User: The target is a DUF1349 domain-containing protein from Bacteroidota: MKTKFITCLALFGIIIFSSCNNSSKENKTEEKTTEKISDSAFVRGNPCDIKLEKIHFTKSINGADTLAKVDEKKNIQFHVGEKKDYFSDPNNKLSNNTAPILLSKIDNTKPFTITAKVSPEFTTGGLYNAGVLYLYVNDSFYQKFCFEQDERGNHRIVTVRTIGTSDDNNHDVVKGKTVYMKISSDTQTVASYYSLDNKTWQMVRLYKNNYPAELWGGISAQCPVEKGTTSYFEEISLEQKSVKDFRLGI

The starting design is a 64-residue minibinder: MDIEKIISGMTDEEAEAALKALGEELKAAVEQADADGDEDKEEAYESLLYDALVQAYEVYQRMQ

Predicted complex (target, then binder):
Amino acid sequence: MKTKFITCLALFGIIIFSSCNNSSKENKTEEKTTEKISDSAFVRGNPCDIKLEKIHFTKSINGADTLAKVDEKKNIQFHVGEKKDYFSDPNNKLSNNTAPILLSKIDNTKPFTITAKVSPEFTTGGLYNAGVLYLYVNDSFYQKFCFEQDERGNHRIVTVRTIGTSDDNNHDVVKGKTVYMKISSDTQTVASYYSLDNKTWQMVRLYKNNYPAELWGGISAQCPVEKGTTSYFEEISLEQKSVKDFRLGI
Amino acid sequence: MDIEKIISGMTDEEAEAALKALGEELKAAVEQADADGDEDKEEAYESLLYDALVQAYEVYQRMQ
């Protein structure tokens, strides 16, 4: 019954009537049927203060500031519990905005580059566990850039661009448990890259920079299915400079 | 193994729980097949494991 989805259904809700007002069907979605609908996302999060050598995290979504532990070498061990993800179904029926995200402010009127060395905990059956770089405006406008365990257990580079609904892209399978990840902008374009050696970069995605002047960039971990996982982040950097060659990512 | 048959008639909460329990059994089966050096069994169990886990995730999404 895979086609079932949805039943959550949305549906369009009908209002059927009402009389019963019972929420029967999707208990949770009734209140959402007709007017709940537009998932107008507001920028949210709480202030925090996690300062590393080359980035200063000042916003915490979903408790990220208590889940991302800074170790003695100023690396981050980012813990995440069960059922944590960010995704807005292309059918506009569901959204999941539960993963913790730790963010630093980006002045998007200037070039920028954010990088990290990312090592998620990949396990037998760790479906969709990932270590993540974000560009974040709000829960309906972001790019989630993952090193992720996919539906066949492969370690895969994945991007999700969400502008209202999510545009999901499965990129290369990578052998190993660690990659370098980079997002860079020259104000006009945004490109994402990965590397196995921090020297040769593969472009993953390149697109027009339509983010607002105030933008957030940062790190996250997700664990949509297992009871919890940890992703490790090292060499985290945010600079207000772009790469010089957007085809090569250097 | 026919996962849809296994969860037939269950509520979504029951189905998610059953699929996760099946996932734990399949994880153990994958690990045992790996220890035995049986690549064919390992691959078959891993395919079923991910199938069960994807279905568990889909059931969870319906409950949101």

Where do they meet?

Expert: The binder's second and third helices lie against target loops and nearby strands. Binder Val30 rests on target Thr124, while Leu49, Tyr50, Leu53 and Val54 cover the area around target Gly125 and Leu127. Further along, binder Tyr57 reaches target Asp85, and Glu16 and Tyr60 meet target Lys83. All structures and outcomes here are computed, and none is confirmed by experiment.

User: What does the first step, Asp12Arg with Arg62Pro, do?

Expert: The pair is predicted to be neutral, so the start remains the parent, the best design so far. Position 12 has no stable target contact either way, and position 62 only grazes target Leu94. The binder shifts, gaining a hydrogen bond from Gln61 to target Asn96 but losing contacts with target Gly125.

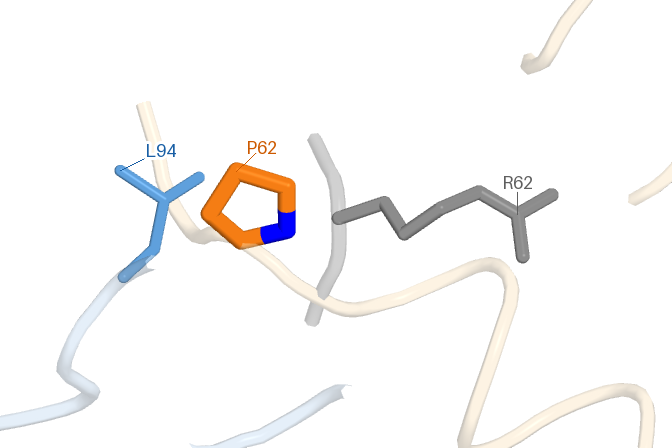
Arg62Pro near target Leu94, with the old side chain gray, the new one orange and target residues blue. These views use one predicted model apiece and draw its polar contacts as dashes; some don't hold up in repeat predictions, and the text doesn't count them.

User: And Gln55Asn?

Expert: Predicted binding is about the same, and the parent stays. The pose moves, but neither amide engages the target from this spot on helix 3.

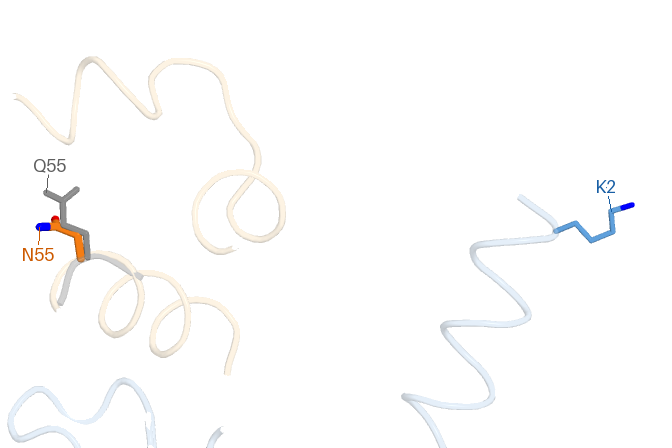
Gln55Asn, shown with target Lys2.

User: What about Asp34Lys?

Expert: Predicted binding is stronger, and this becomes the parent. Asp34, on helix 2, has no lasting contact, whereas lysine hydrogen-bonds to target Thr124. In the shifted pose, binder Glu31 also bonds to that threonine, while Lys27 stops resting on it.

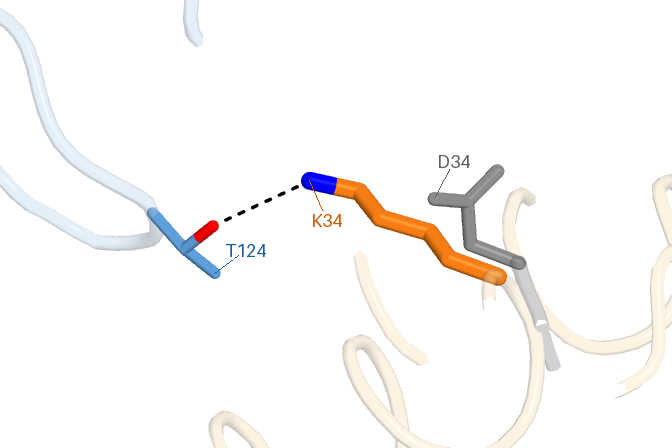
Asp34Lys beside target Thr124.

User: Then Lys34His?

Expert: It is predicted to be neutral, so Lys34 stays. Both the Lys34 and Glu31 hydrogen bonds to target Thr124 disappear at no evident cost. The previous gain may therefore owe more to removing aspartate than to forming those bonds.

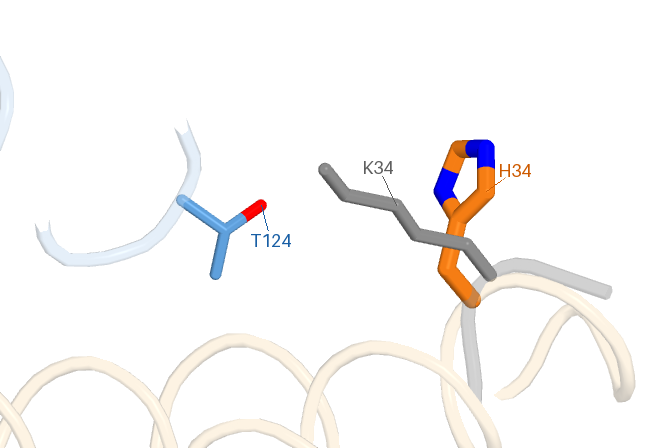
Lys34His beside target Thr124.

User: How does Tyr50His with Gln61Tyr fare?

Expert: It is a poorer predicted binder and is dropped. Tyr50 spans target Gly125, Leu127 and Glu151 through Gly153, hydrogen-bonding to Gln149 and the Gly125 backbone. Histidine keeps only the Glu151 and Arg152 contacts. Tyr61 bonds to target Asp85 and Asn96, which glutamine only brushes, so the loss plausibly comes from position 50, though this step cannot isolate it.

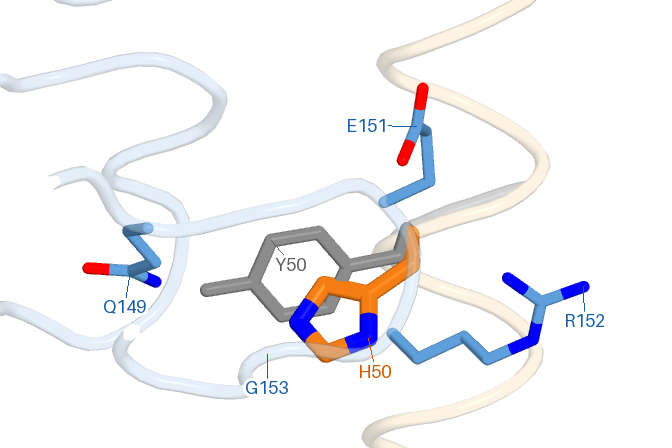
Tyr50His with target Gln149, Glu151, Arg152 and Gly153.

User: What happens with Tyr57Met?

Expert: Predicted binding is weaker, so tyrosine stays. Methionine still lies against target Tyr128, Pro224 and Val225, but cannot donate a hydrogen bond to target Asp85. Binder Val54 also loses touch with target Glu151. Hydrophobic contact alone seems not to replace a ring tipped with a hydroxyl.

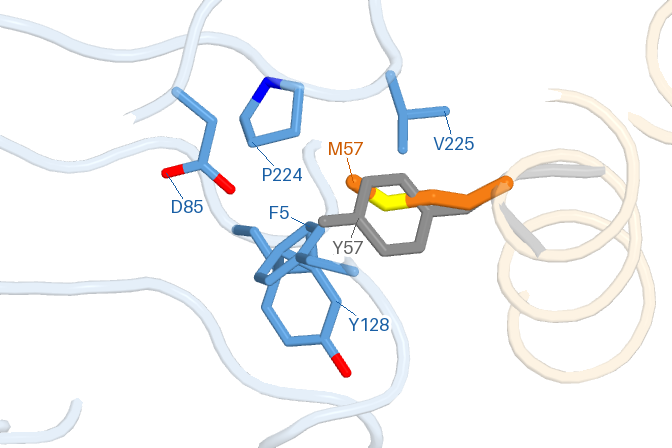
Tyr57Met with target Asp85, Tyr128, Pro224 and Val225.

User: And Lys27Leu with Glu31Trp?

Expert: The pair is predicted to be strongly deleterious and is discarded. In the parent, Lys27 forms a salt bridge with target Glu226, and Glu31 bonds to target Thr124. The variant cannot be placed reliably, so it is only an inference that these polar partners suit the hydrophobic replacements poorly.

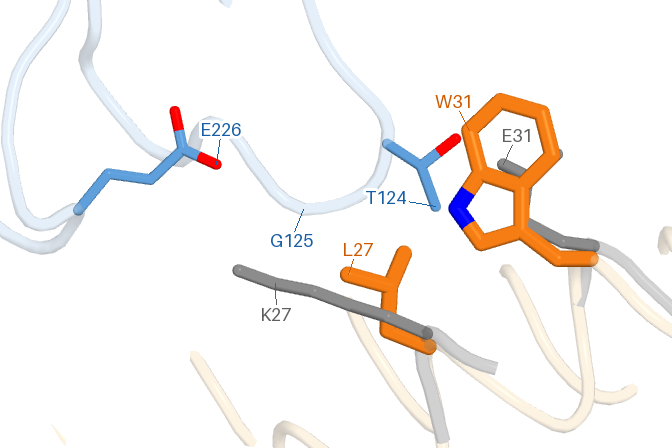
Lys27Leu and Glu31Trp overlaid on the parent's pose, with target Thr124, Gly125 and Glu226.

User: What about Glu16Tyr with Tyr50Asn?

Expert: Predicted binding holds level, and the parent stays. Tyr16 trades a salt bridge with target Lys83 for packing against it. Asn50 gives up the ring's broad coverage but hydrogen-bonds to the backbone of target Glu151. The shifted pose also separates binder Lys20 from the like-charged target Lys83, so gains and losses may cancel.

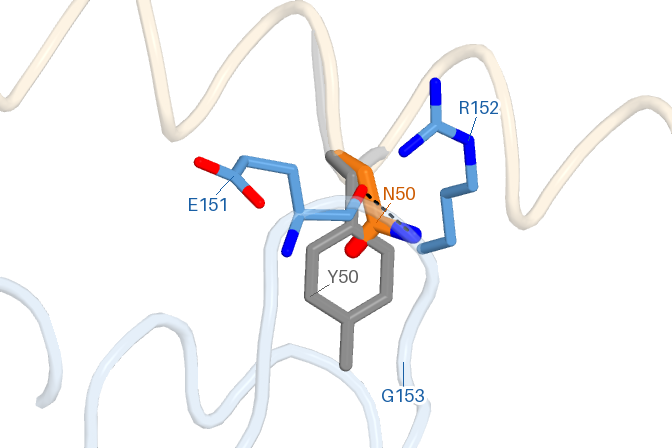
Tyr50Asn with target Glu151, Arg152 and Gly153.

User: And Tyr50Arg with Val54Ala?

Expert: This is a far poorer predicted binder, with no dependable pose, and is not kept. Arginine would replace the ring with a positive charge near target Arg152, while alanine would shrink valine's contact with target Leu127 and Glu151. Either could be responsible.

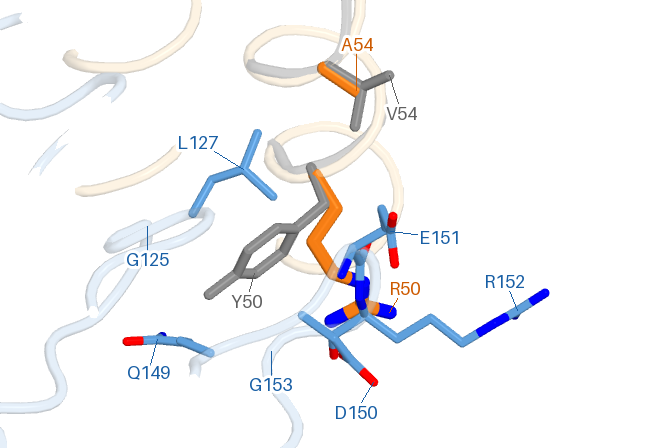
Tyr50Arg and Val54Ala overlaid on the parent's pose, with target Leu127, Gln149, Glu151 and Arg152.

User: What do Glu31His and Gln64Tyr do?

Expert: Together they are predicted to be neutral, and neither is kept. His31 preserves the hydrogen bond to target Thr124 and adds packing there. At the binder's tail, Tyr64 extends glutamine's contact with target Leu94 to Asn96 and Thr98, without apparent benefit.

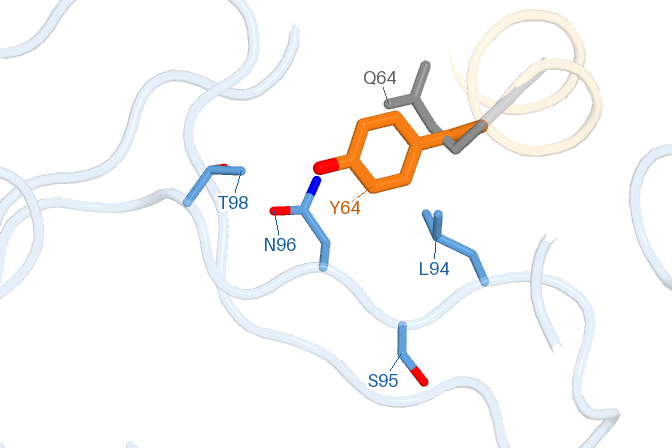
Gln64Tyr with target Leu94, Ser95, Asn96 and Thr98.

User: How about Tyr60Trp with Gln64Trp?

Expert: The variant is a comparable predicted binder, so the parent stands. Trp60 keeps the contact with target Lys83 and adds Asp85, Asn96 and Pro224, while Trp64 leaves target Leu94 for Asn96 and Thr98. Covering more surface at this end does not appear to be enough.

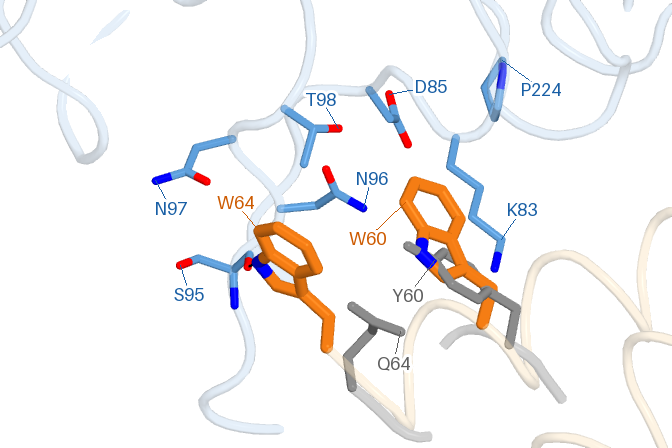
Tyr60Trp and Gln64Trp with target Lys83, Asp85, Asn96, Thr98 and Pro224.

User: And Tyr50Phe alone?

Expert: The mutation is predicted to be neutral, and Tyr50 stays. Phenylalanine lies against the same target residues but loses the hydrogen bonds to Gln149 and the Gly125 backbone. The hydroxyl thus seems dispensable when the ring remains.

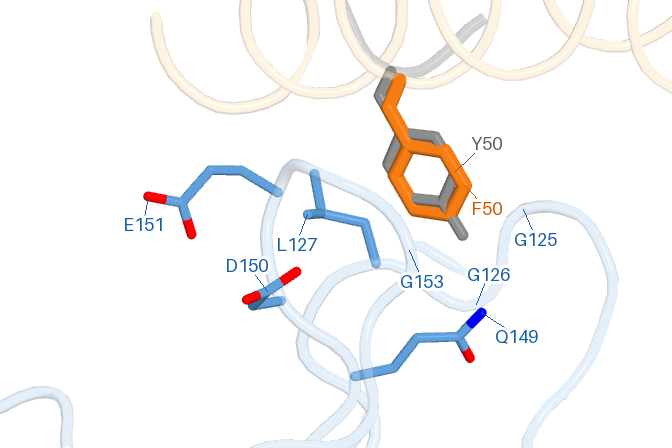
Tyr50Phe with target Gly125, Leu127, Gln149 and Glu151.

User: What if Tyr50Phe comes with Tyr60Arg?

Expert: Predicted binding is again little changed, leaving the parent in place. Phe50 retains the ring contacts, and Arg60 leans on target Lys83 as tyrosine does, despite their like charges. The shifted binder loses its Glu16 salt bridge to that lysine, but Lys27 regains contact with target Thr124.

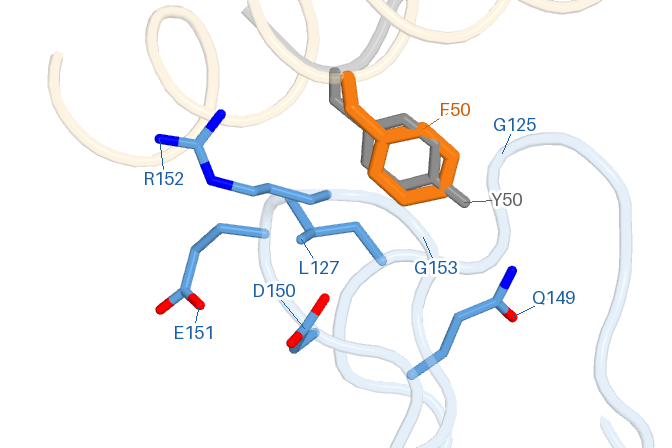
Tyr50Phe with target Leu127, Gln149, Glu151 and Arg152.

User: What about Glu16Arg with Gln61Glu?

Expert: Predicted binding is much weaker, no reliable pose emerges, and both are dropped. Arg16 would face target Lys83 with a like charge in place of a salt bridge. Glu61 would put an acid where glutamine skims target Asp85. Repulsion at either site is plausible.

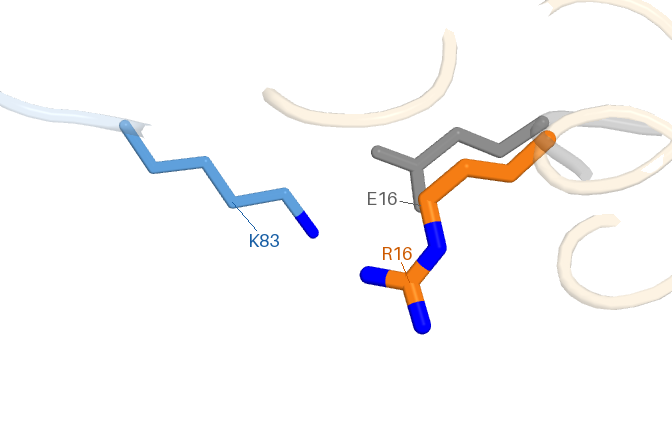
Glu16Arg overlaid on the parent's pose, with target Lys83.

User: And Val30Gln?

Expert: This single mutation is predicted to be highly deleterious, so valine stays. Val30 sits against target Thr124, and with glutamine the binder's placement becomes uncertain. A longer, polar side chain probably fits badly where helix 2 meets this loop.

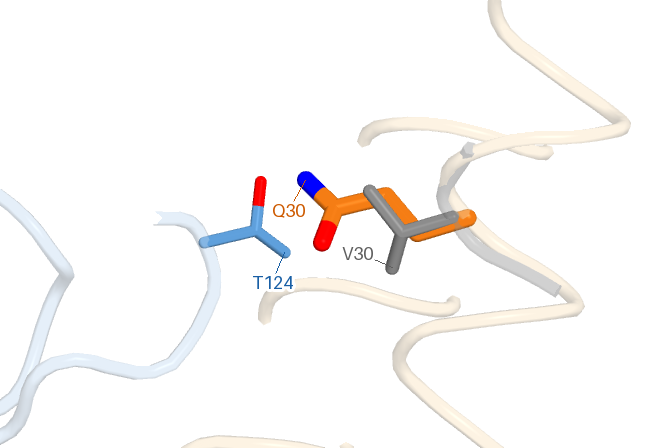
Val30Gln overlaid on the parent's pose, with target Thr124.

User: How does Leu49Lys with Tyr57Asp do?

Expert: It is a much poorer predicted binder, lacks a trustworthy pose and is set aside. Leu49 normally covers target Thr124 and Gly125, while Tyr57 fills the patch at target Tyr128, Pro224 and Val225. Charges are probably costly to bury there, and Asp57 could also repel target Asp85.

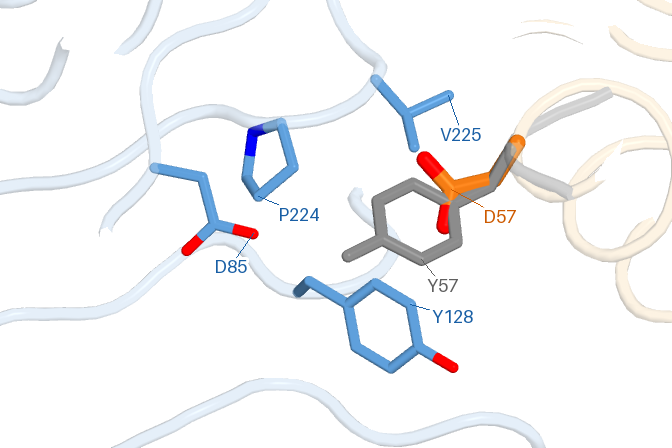
Tyr57Asp overlaid on the parent's pose, with target Asp85, Tyr128, Pro224 and Val225.

User: What about Ala18Phe with Glu46Thr?

Expert: Predicted binding is much stronger, making this the new parent. Neither original residue holds a target contact, whereas Phe18 meets target Phe12 and Thr46 grazes target Arg152. As the binder resettles, Tyr50 moves its backbone hydrogen bond from target Gly125 to Thr124, Tyr60 reaches target Val225, and Gln61 bonds to target Asn96. That rearrangement may explain the gain, but neither mutation can be credited alone.

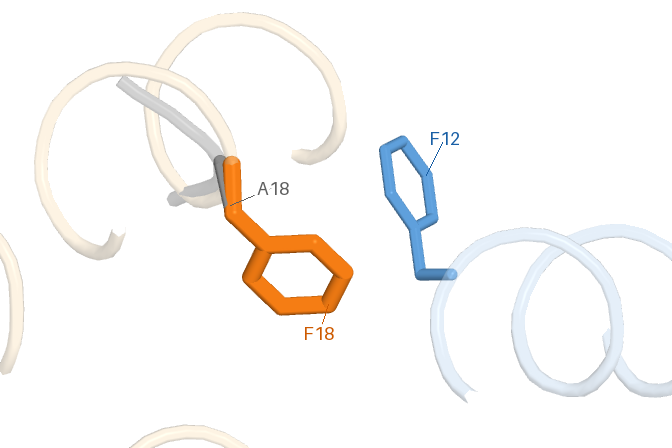
Ala18Phe with target Phe12.

User: And Asp40Glu with Ala56Leu?

Expert: The pair is predicted to be beneficial and is carried forward. Position 40 makes no consistent contact either way, but Leu56 reaches target Val225, which alanine does not. This hydrophobic contact is the likelier cause, though it is not isolated. The pose shifts again, parting binder Lys20 from target Lys83 and Phe18 from target Phe12, so that aromatic pairing appears unnecessary.

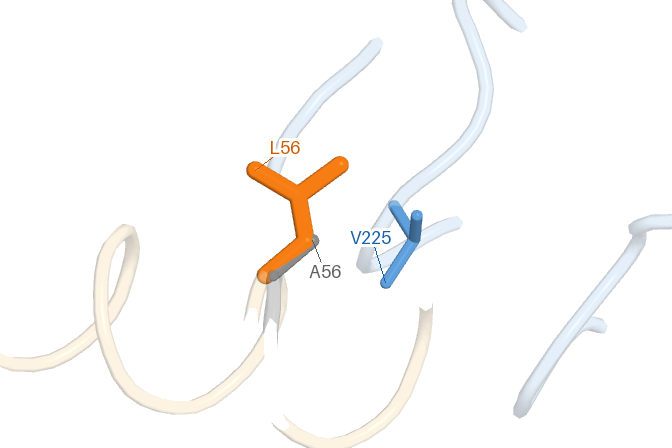
Ala56Leu with target Val225.

User: Which design ranks highest overall?

Expert: The one carrying Ala18Phe, Asp34Lys, Asp40Glu, Glu46Thr and Ala56Leu is a far better predicted binder than the start, with a confidently modelled interface. Its sequence is: MDIEKIISGMTDEEAEAFLKALGEELKAAVEQAKADGDEEKEEAYTSLLYDALVQLYEVYQRMQ

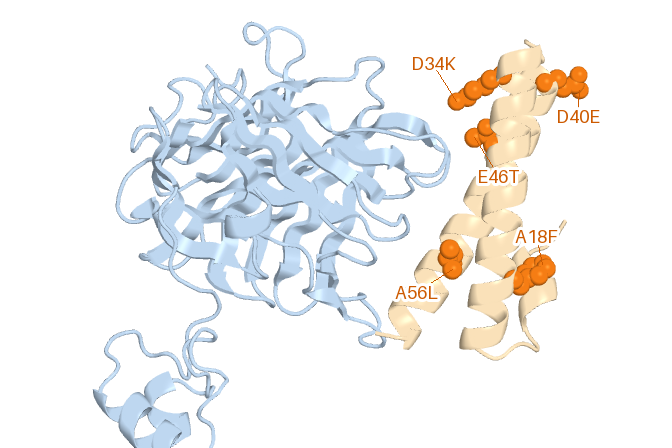
The final complex, with the target pale blue, the binder pale orange and side chains that differ from the start as orange spheres.

User: What does this target want from a binder?

Expert: The predictions favor a largely hydrophobic face against the target's Thr124 to Leu127 loop and Val225, built from compact Val30, Leu49, Leu53, Val54 and probably Leu56. At binder position 57 they favor tyrosine, which combines packing with a hydrogen bond to target Asp85. Position 50 takes tyrosine or phenylalanine about equally, and asparagine is tolerated alongside Tyr16. Around this core, they prefer lysine or histidine to aspartate at 34, and favor Phe18 and Thr46 as a pair.

Extra aromatic bulk at 60 and 64 brings no predicted gain. The predictions argue against glutamine at 30 and methionine at 57. On the less direct evidence of paired mutations, they also discourage charges at 49, 50 and 57, hydrophobic replacement of both Lys27 and Glu31, and combining Arg16 with Glu61 opposite the target's like-charged Lys83 and Asp85.